The target is a DUF5666 domain-containing protein from Nocardia cyriacigeorgica.

Target sequence: MAALGRMIAVGRVAATDGSTLQVESLFGTKTTVHTTPTTKVQVLFGSRVADISQGAVVAAYGTKHPDGSLTATFIAGAGLDFTR

Starting antibody Fv, numbered sequentially along each chain: VH: EVQLVQSGAEVKKPGDSLKISCKGSGYDFFWRFLGWVRQKPGKGLEWMGIIIRILGVPRYSPSSLGQVSISVDKSISTAYLQWSSLKASDTAMYYCARFQNGNNKKYHRSFFDYWGQGTLVTVSS VL: QSVLTQPPSVSAAPGQKVTISCSGSNSNSDTRGVSWYQQLPETAPKLLIYEKKKRPSGIPDRFSGSKSGTSATLGITGLQTGDEADYYCGTADRSKKLIVFGTGTKVTVL

The two are predicted to dock like this:
């Protein structure tokens, strides 16, 4: 079984349902970021993926899928408000 | 073993620039937030800001915004705190500290689990 | 500006117990899951208690975290001269999006 590639997605959260994030880069690239119960999380205000709100700046690292989506082993969020 | 080692004490004059450093070892610096905390003479601890290498963008406290720069080096496990023009009121001990989230299943409160030894900055004319 | 208020000082004889309160501007939400730091004279702060009551490895159980009404409290039993230090509570305040430390408490052993 060939190993899947790794990927980092950096951008703002355009949408979230609390476990799956739509992350938009500065260049407009949109990446679907999936998370699992074992995803390691670093957030300033909270402790879970569900604490990452729309508009937050995030970085996610994990397994790249053929459809361009990412399953995160690690995600970090600063909790920034994108209205600015 | 997690260690945060800061650059040495500094004696400066008002108007001088300064860049102090905090080098992390014993953990994966790329994936962890690192904060800066100042302590003015005889006063308490005051959070200044925080950064994580993977995001590369700092977040500042209101009192630090526009007053200092926080950055990380791309090629080494080092964070920086930098002034373009020091004031006498910048005289303080400056600590770096590693930020840690609580358990993913419990509290949403975070804390600083490892601290550097501190860098004393004295600004006097 | 800190929103976490602590008494400026507390003191007791060796072997006694002291408690240090940490009060926020809001109800319980400002003090839930707070951390506590010990700063011995001329040293860096050290994590003492996190997530309200947990101790890192190497911190003796005579240091404890608890709650009294709407305040977080740090308890030190069996007070020793080596406990003379400044103690700070801290939290990452989600509502204000700030990391906040308490005003600090000096513990003196009589």
């Amino acid at each position: 079984m060939a190993a899947l590639g790794r990927m980092i997605a950096v951008g703002r959260v355009a949408a979230t349902d609390g476990s799956t994030l739509q992350v938009e880069s500065l260049f407009g690239t949109k990446t679907t970021v999936h998370t699992t119960p074992t995803t390691k999380v670093q957030v300033l205000f909270g402790s879970r993926v569900a604490d990452i709100s729309q508009g937050a700046v995030v970085a996610a690292y994990g397994t790249k899928h053929p459809d361009g989506s990412l399953t995160a082993t690690f995600i970090a969020g600063a909790g920034l408000d994108f209205t600015r | 073993e997690v260690q945060l080692v800061q650059s040495g004490a500094e004696v400066k004059k008002p108007g001088d620039s300064l860049k102090i450093s905090c080098k992390g070892s014993g953990y994966d610096f790329f994936w962890r937030f690192l904060g800066w905390v100042r302590q003015k003479p005889g006063k308490g601890l005051e959070w200044m800001g925080i950064i994580i290498r993977i995001l590369g963008v700092p977040r500042y406290s209101p009192s630090s915004l526009g007053q200092v720069s926080i950055s990380v080096d791309k090629s080494i496990s080092t964070a920086y705190l930098q002034w373009s023009s020091l004031k006498a009121s910048d005289t303080a001990m400056y600590y770096c500290a590693r930020f840690q989230n609580g358990n993913n299943k419990k509290y949403h409160r975070s804390f600083f689990d490892y601290w550097g030894q501190g860098t004393l900055v004295t600004v006097s004319s | 500006q800190s929103v976490l208020t602590q008494p400026p000082s507390v003191s007791a004889a060796p072997g006694q117990k002291v408690t240090i309160s940490c009060s926020g501007s809001n109800s319980n939400s400002d003090t839930r899951g707070v951390s506590w730091y010990q700063q011995l004279p001329e040293t860096a702060p050290k994590l003492l208690i996190y997530e309200k009551k947990k101790r890192p490895s190497g911190i003796p159980d005579r240091f404890s975290g608890s709650k009294s009404g709407t305040s977080a409290t740090l308890g030190i039993t069996g007070l020793q001269t080596g406990d003379e230090a400044d103690y700070y509570c801290g939290t990452a305040d989600r509502s204000k999006k700030l990391i906040v430390f308490g005003t600090g408490t000096k513990v003196t052993v009589l």

Every structure and outcome here comes from a prediction model, not a measurement, and real binding may differ.

## Round 1: H:F99M

We begin with H:F99M in CDR-H3, and it scores below the starting design, our first reference. H: and L: mark the antibody's heavy and light chains, and target residues carry no prefix. The phenylalanine rests against L44, while methionine only grazes it. Both are hydrophobic, so the broad, rigid ring probably fills this space better. We keep phenylalanine.

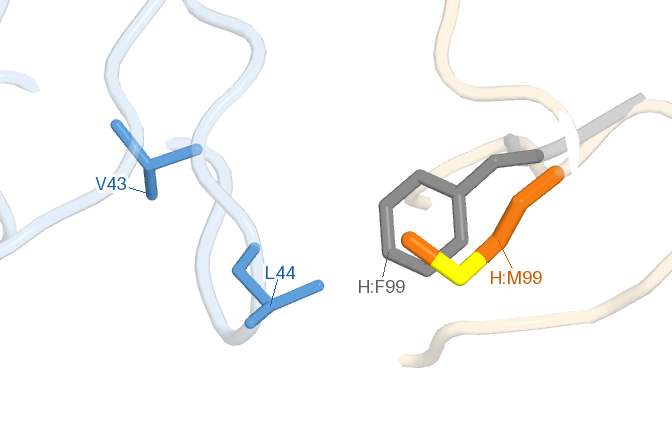
Here is H:F99M beside V43 and L44, with the old side chain gray, the new one orange and target residues blue. In every panel, a dashed line is a polar contact in that particular model; the text goes by what most predictions agree on, which may be fewer bonds.

## Round 2: H:L55A

With H:L55A in CDR-H2, the design is far less likely to bind, by the model. Leucine lies across V57, V58 and A59, a nonpolar stretch of target strand. With alanine, the model cannot place the antibody reliably, so we have no new contacts to inspect. A lone methyl group is presumably too short to cover that stretch, and leucine stays.

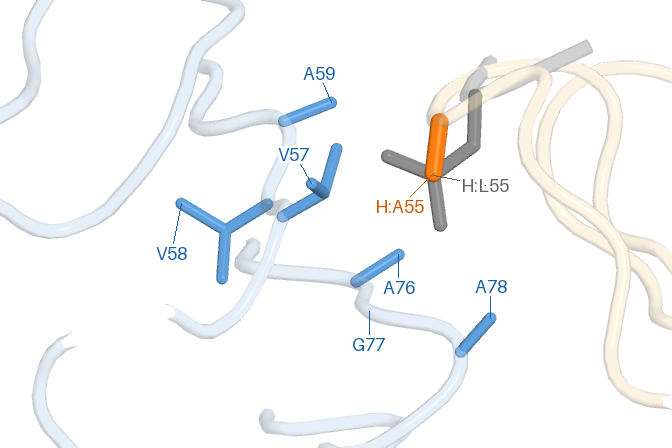
H:L55A is shown with target residues V57 to A59 and A76 to A78.

## Round 3: Swaps in CDR-H2, H3 and L3

Now we combine H:V57M, H:P58A, H:N103Y and L:K97R, and the result scores above the reference. H:V57 had no stable contact, but the longer methionine reaches the target's V57 and F82. H:A58, like the proline before it, has no steady partner. H:Y103 brushes Q42 where asparagine brushed S47, and L:R97 leans on F45 as lysine did.

Nearby, H:I52 gains F82, while H:R59 leaves L44 and F45. The methionine's new hydrophobic contact is a tempting explanation, but we cannot separate it from the other swaps. All four enter the new reference.

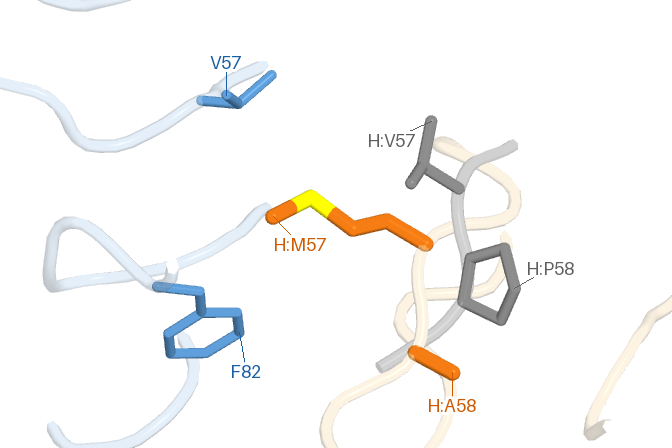
We see H:V57M and H:P58A with the target's V57 and F82.

## Round 4: H:F33I

H:F33I, in CDR-H1, scores far below the reference. The phenylalanine spans Q42, V43 and L44, where a target strand runs into a loop. Isoleucine keeps only Q42. That suggests a compact, branched side chain cannot cover the hydrophobic part of this site as the ring does. We leave H:F33 in place.

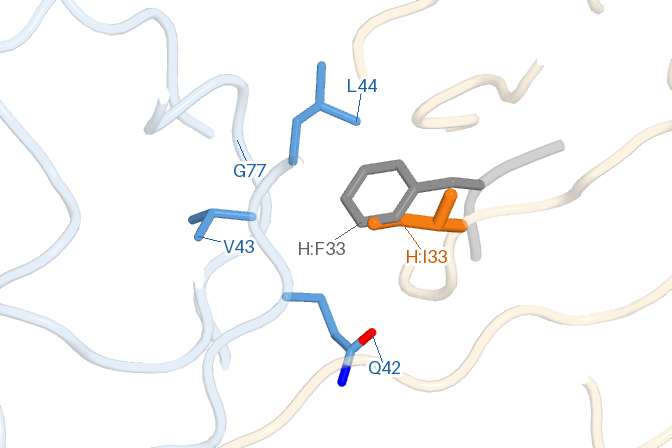
H:F33I appears alongside Q42, V43, L44 and G77.

## Round 5: H:I50F

The opposite exchange, H:I50F in CDR-H2, makes binding less likely, by the model. Either residue touches L44, but with the ring present, H:I52 loses F82 and H:F99 loses L44. The extra bulk seems to disturb its neighbours without finding a new partner, so the reference keeps isoleucine.

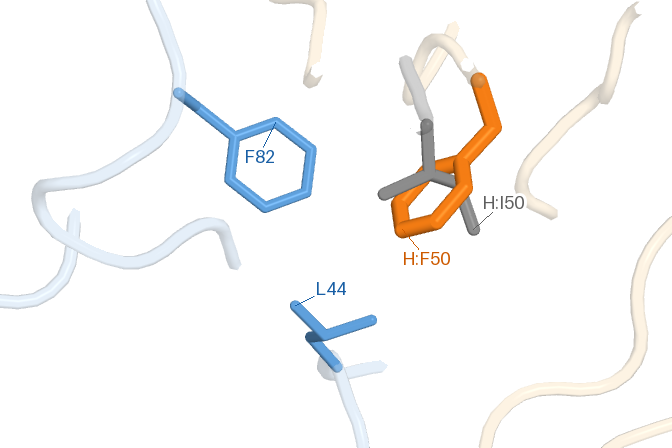
This view shows H:I50F with L44 and F82.

## Round 6: Swaps in CDR-H3 and L3

Together, H:Y103H, H:K105I, L:R94M and L:R97M score far below the reference. The heavy-chain positions lose their glancing contacts with Q42 and R48, respectively. Both light-chain methionines still meet F45, and L:M97 adds L80, but the hydrogen bond from L:R94 to the F45 backbone is gone.

Methionine can mimic arginine's nonpolar stem, though not its charged, hydrogen-bonding tip. That may matter against this loop, but no single swap can take the blame. We carry none forward.

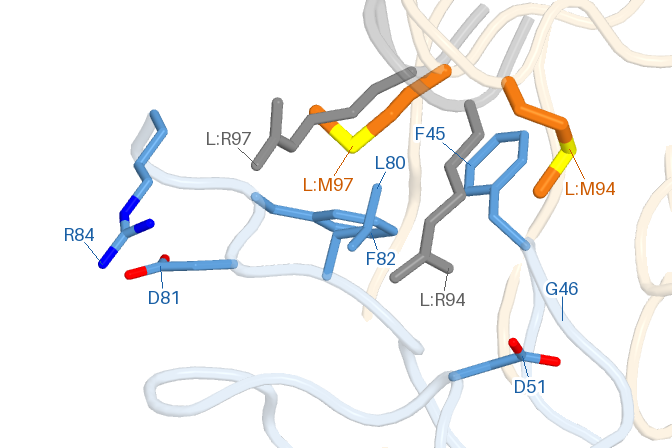
L:R97M and L:R94M are drawn with target residues including F45, D51, L80 and D81.

## Round 7: Swaps on both chains

Next come H:I50L, H:L55T, H:Y103K and L:R97K, and the model rates this design far less likely to bind. H:L50 still meets L44, while H:K103 loses the tyrosine's faint touch on Q42. H:T55, shorter and more polar than leucine, holds the target's V57 but gives up V58, A59 and G77.

Notice that L:K97 keeps F45 and gains L80, F82 and hydrogen bonds to the D81 and R84 backbones, yet the design still falls. Uncovering the strand would fit what we saw with H:L55A, although this round doesn't isolate it. The reference stands.

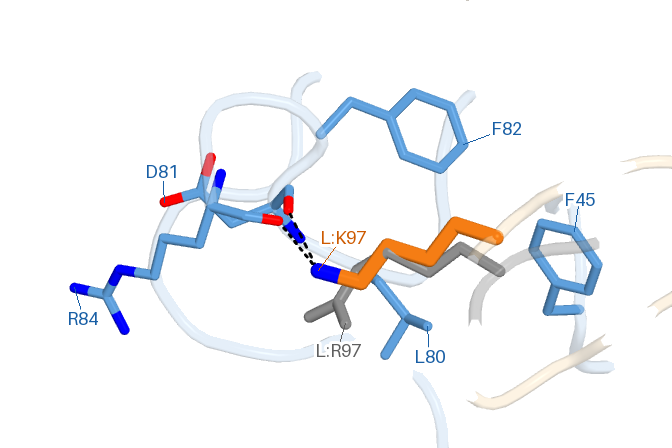
Here is L:R97K with F45, L80, D81, F82 and R84.

## Round 8: H:I52L

H:I52L, in CDR-H2, scores above the reference. Isoleucine touched G77 and F82, whereas leucine lies along A76, G77 and A78. The side chains are the same size and differ in where they branch. Alanine and glycine leave a strand's surface open to close approach, and leucine's shape plausibly settles onto it better. This becomes our reference.

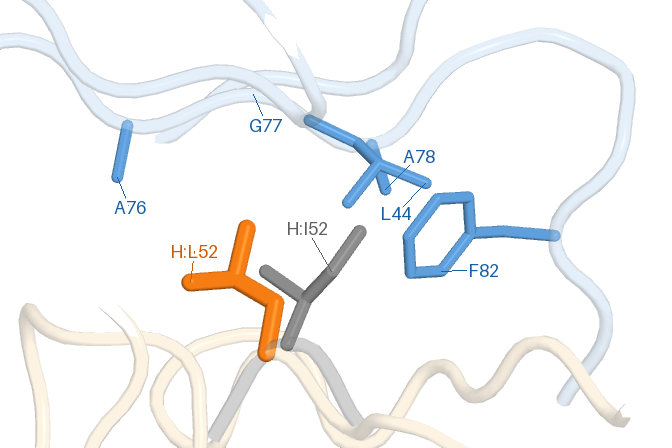
H:I52L is pictured with L44, A76, G77, A78 and F82.

## Round 9: H:R32G

By the model, H:R32G in CDR-H1 makes the design more likely to bind. Arginine and glycine both just skim Q42, so the contacts don't explain the gain. Glycine may let the loop relax, or losing a positive charge may help, but those are guesses. We carry H:G32 forward.

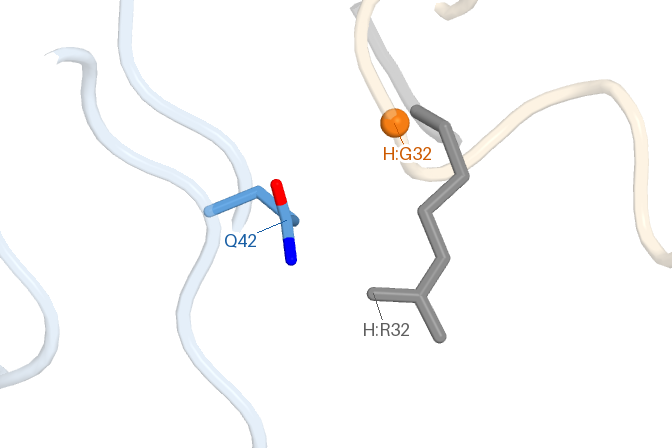
We see H:R32G next to Q42.

## Round 10: H:G56H

Back in CDR-H2, H:G56H scores far below the reference. Both residues sit at the fringe of T83 and R84, and the contact changes lie elsewhere. H:N101 loses its hydrogen bonds to the F45 and G46 backbones while gaining one to Q42, and H:Y103 trades F45 for S47. Perhaps glycine permits a backbone shape that helps seat the whole interface. We keep it.

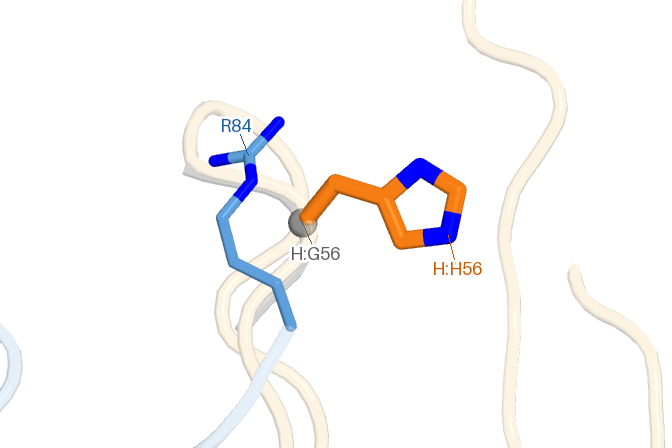
This close-up shows H:G56H and R84.

## Round 11: H:M57Y

One position along, H:M57Y leaves the design less likely to bind, by the model. Tyrosine preserves contact with the target's V57, F82 and T83, but loses A78 and picks up R84. A flexible methionine may tuck toward that small alanine in a way a rigid ring cannot. Methionine remains.

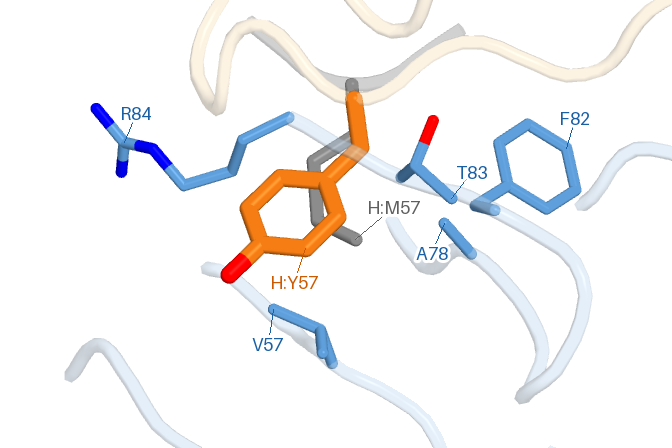
H:M57Y is shown among the target's V57, A78, F82, T83 and R84.

## Round 12: L:L98M

In CDR-L3, L:L98M scores about level with the reference. Leucine and methionine each make only marginal contact with F45, so exchanging these similar hydrophobic residues probably changes little that the target encounters. The swap is not adopted.

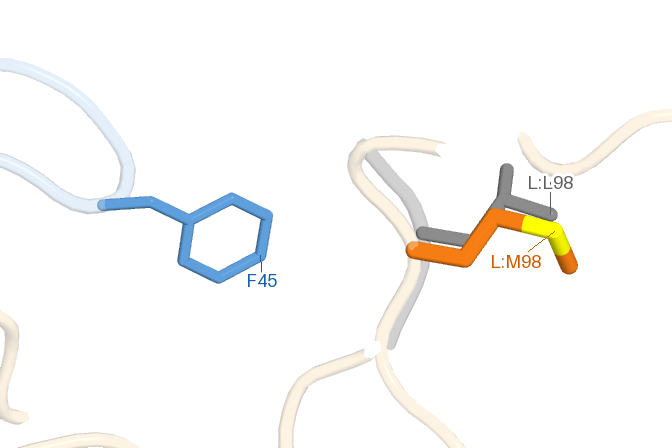
Here is L:L98M beside F45.

## Round 13: H:G102Q

With H:G102Q in CDR-H3, the model finds binding about as likely as before. Either residue only brushes G46 and S47. Its neighbour H:Y103 gains backbone-to-backbone hydrogen bonds with both, to no clear benefit. At a loop's edge, such bonds may simply replace ones made with water. We stay with glycine.

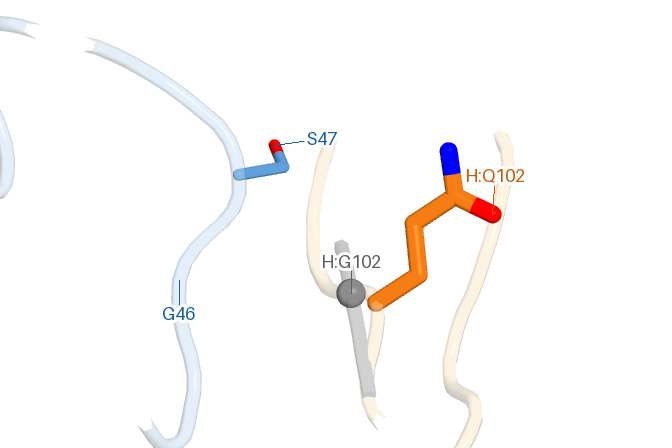
H:G102Q appears with G46 and S47.

## Round 14: H:R59P

H:R59P, in CDR-H2, scores far below the reference. By this stage, the arginine lies against D81 and F82 and forms a salt bridge with D81. Proline touches L44 and F82 but has no charge to offer. The antibody also shifts on the target, with H:F33 losing F82 and H:M57 losing F82 and T83. Both the missing salt bridge and proline's constrained backbone could contribute, and we retain arginine.

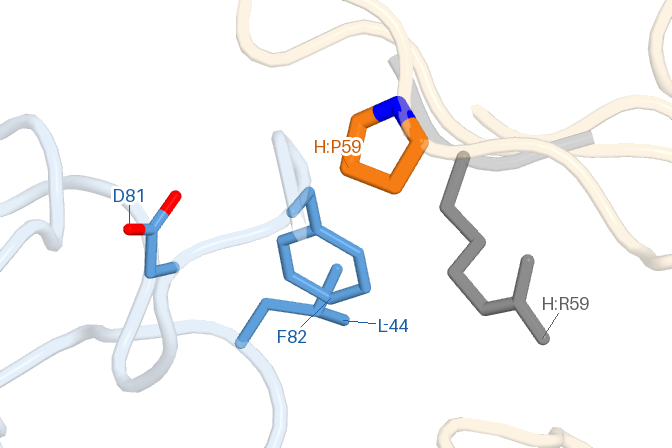
We see H:R59P with L44, D81 and F82.

## Round 15: Swaps in four loops

The combination of H:F33M, H:R59K, H:G102D and L:I99T is far less likely to bind, by the model. H:M33 keeps V43, L44 and F82, and now meets Q42 through a backbone hydrogen bond. H:K59 preserves the D81 salt bridge, and H:D102 remains peripheral, near S47. L:T99 gives up isoleucine's contact with F45 and scarcely reaches L44.

Elsewhere, H:L55 loses A59, and H:N101 loses L44 and its bond to the F45 backbone. Several losses may add up here, and keeping the salt bridge is not enough. The reference is unchanged.

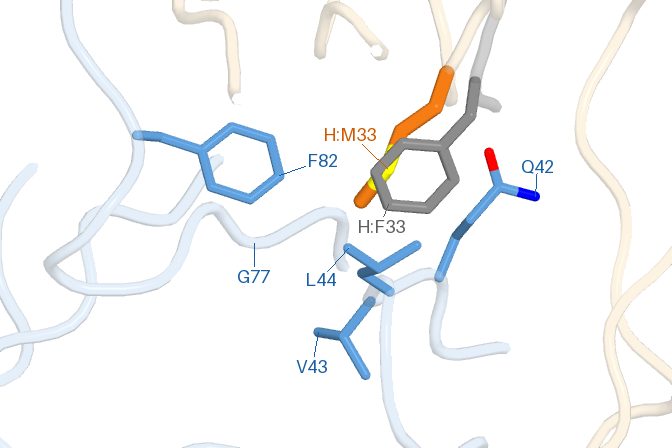
H:F33M is drawn with Q42, V43, L44, G77 and F82.

## Round 16: H:R59N

On its own, H:R59N scores far below the reference. Asparagine touches L44 and F82 and hydrogen-bonds to the D81 backbone, but the salt bridge disappears. H:L55 also loses A59, H:M57 loses T83, and H:N101 loses L44. Since proline and asparagine both fare poorly, we can infer that a long, positive side chain suits this spot. Arginine stays.

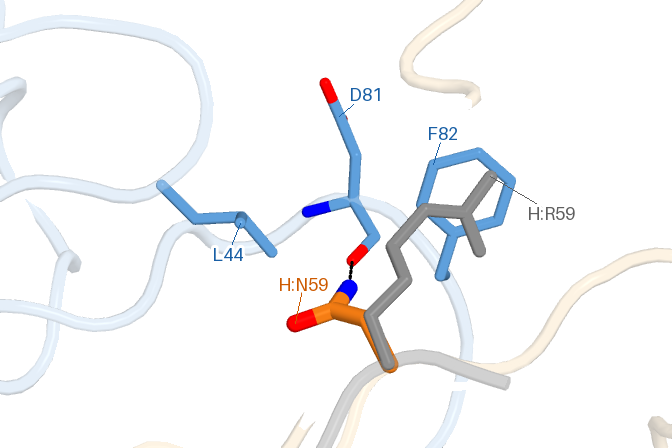
This view shows H:R59N with L44, D81 and F82.

## What the predictions favor

Our best design is the reference from round 9, carrying H:R32G, H:I52L, H:V57M, H:P58A, H:N103Y and L:K97R. It scores far above the start, and the model is confident in its interface.

Final sequence: VH: EVQLVQSGAEVKKPGDSLKISCKGSGYDFFWGFLGWVRQKPGKGLEWMGIILRILGMARYSPSSLGQVSISVDKSISTAYLQWSSLKASDTAMYYCARFQNGYNKKYHRSFFDYWGQGTLVTVSS VL: QSVLTQPPSVSAAPGQKVTISCSGSNSNSDTRGVSWYQQLPETAPKLLIYEKKKRPSGIPDRFSGSKSGTSATLGITGLQTGDEADYYCGTADRSKRLIVFGTGTKVTVL

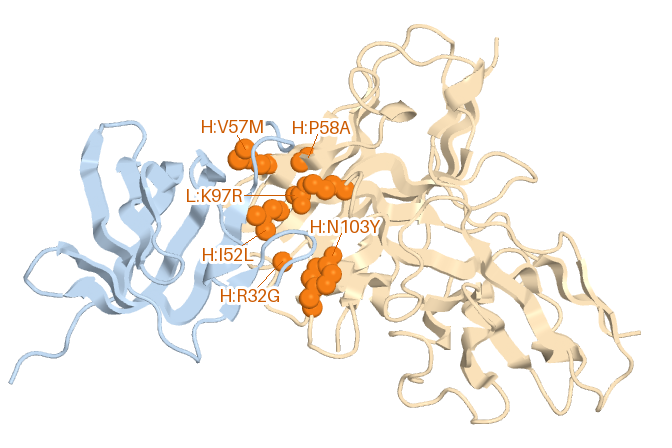
The whole final complex has the target in pale blue and the antibody in pale orange, with orange spheres for side chains that differ from the start.

So what does this target want? Along its strands, the predictions favor well-fitted hydrophobic cover: H:L55 across V57 to A59, H:L52 along A76 to A78, and a flexible H:M57 reaching A78 and F82. H:W31, which we never varied, extends that cover to Y61 and F74.

Around L44 and F45, they favor aromatic rings at H:F33 and H:F99, with the smaller H:I50 alongside. Polar groups complete the fit. H:N101 hydrogen-bonds to that loop's backbone, while H:R59 and L:R97 both pair with D81, though only H:R59 was tested alone.

They also prefer glycine to the alternatives tried at H:G32 and H:G56. What they would have us avoid is shortening H:L55, removing the rings at H:F33 or H:F99, putting rings at H:I50 or H:M57, and taking the positive charge from H:R59.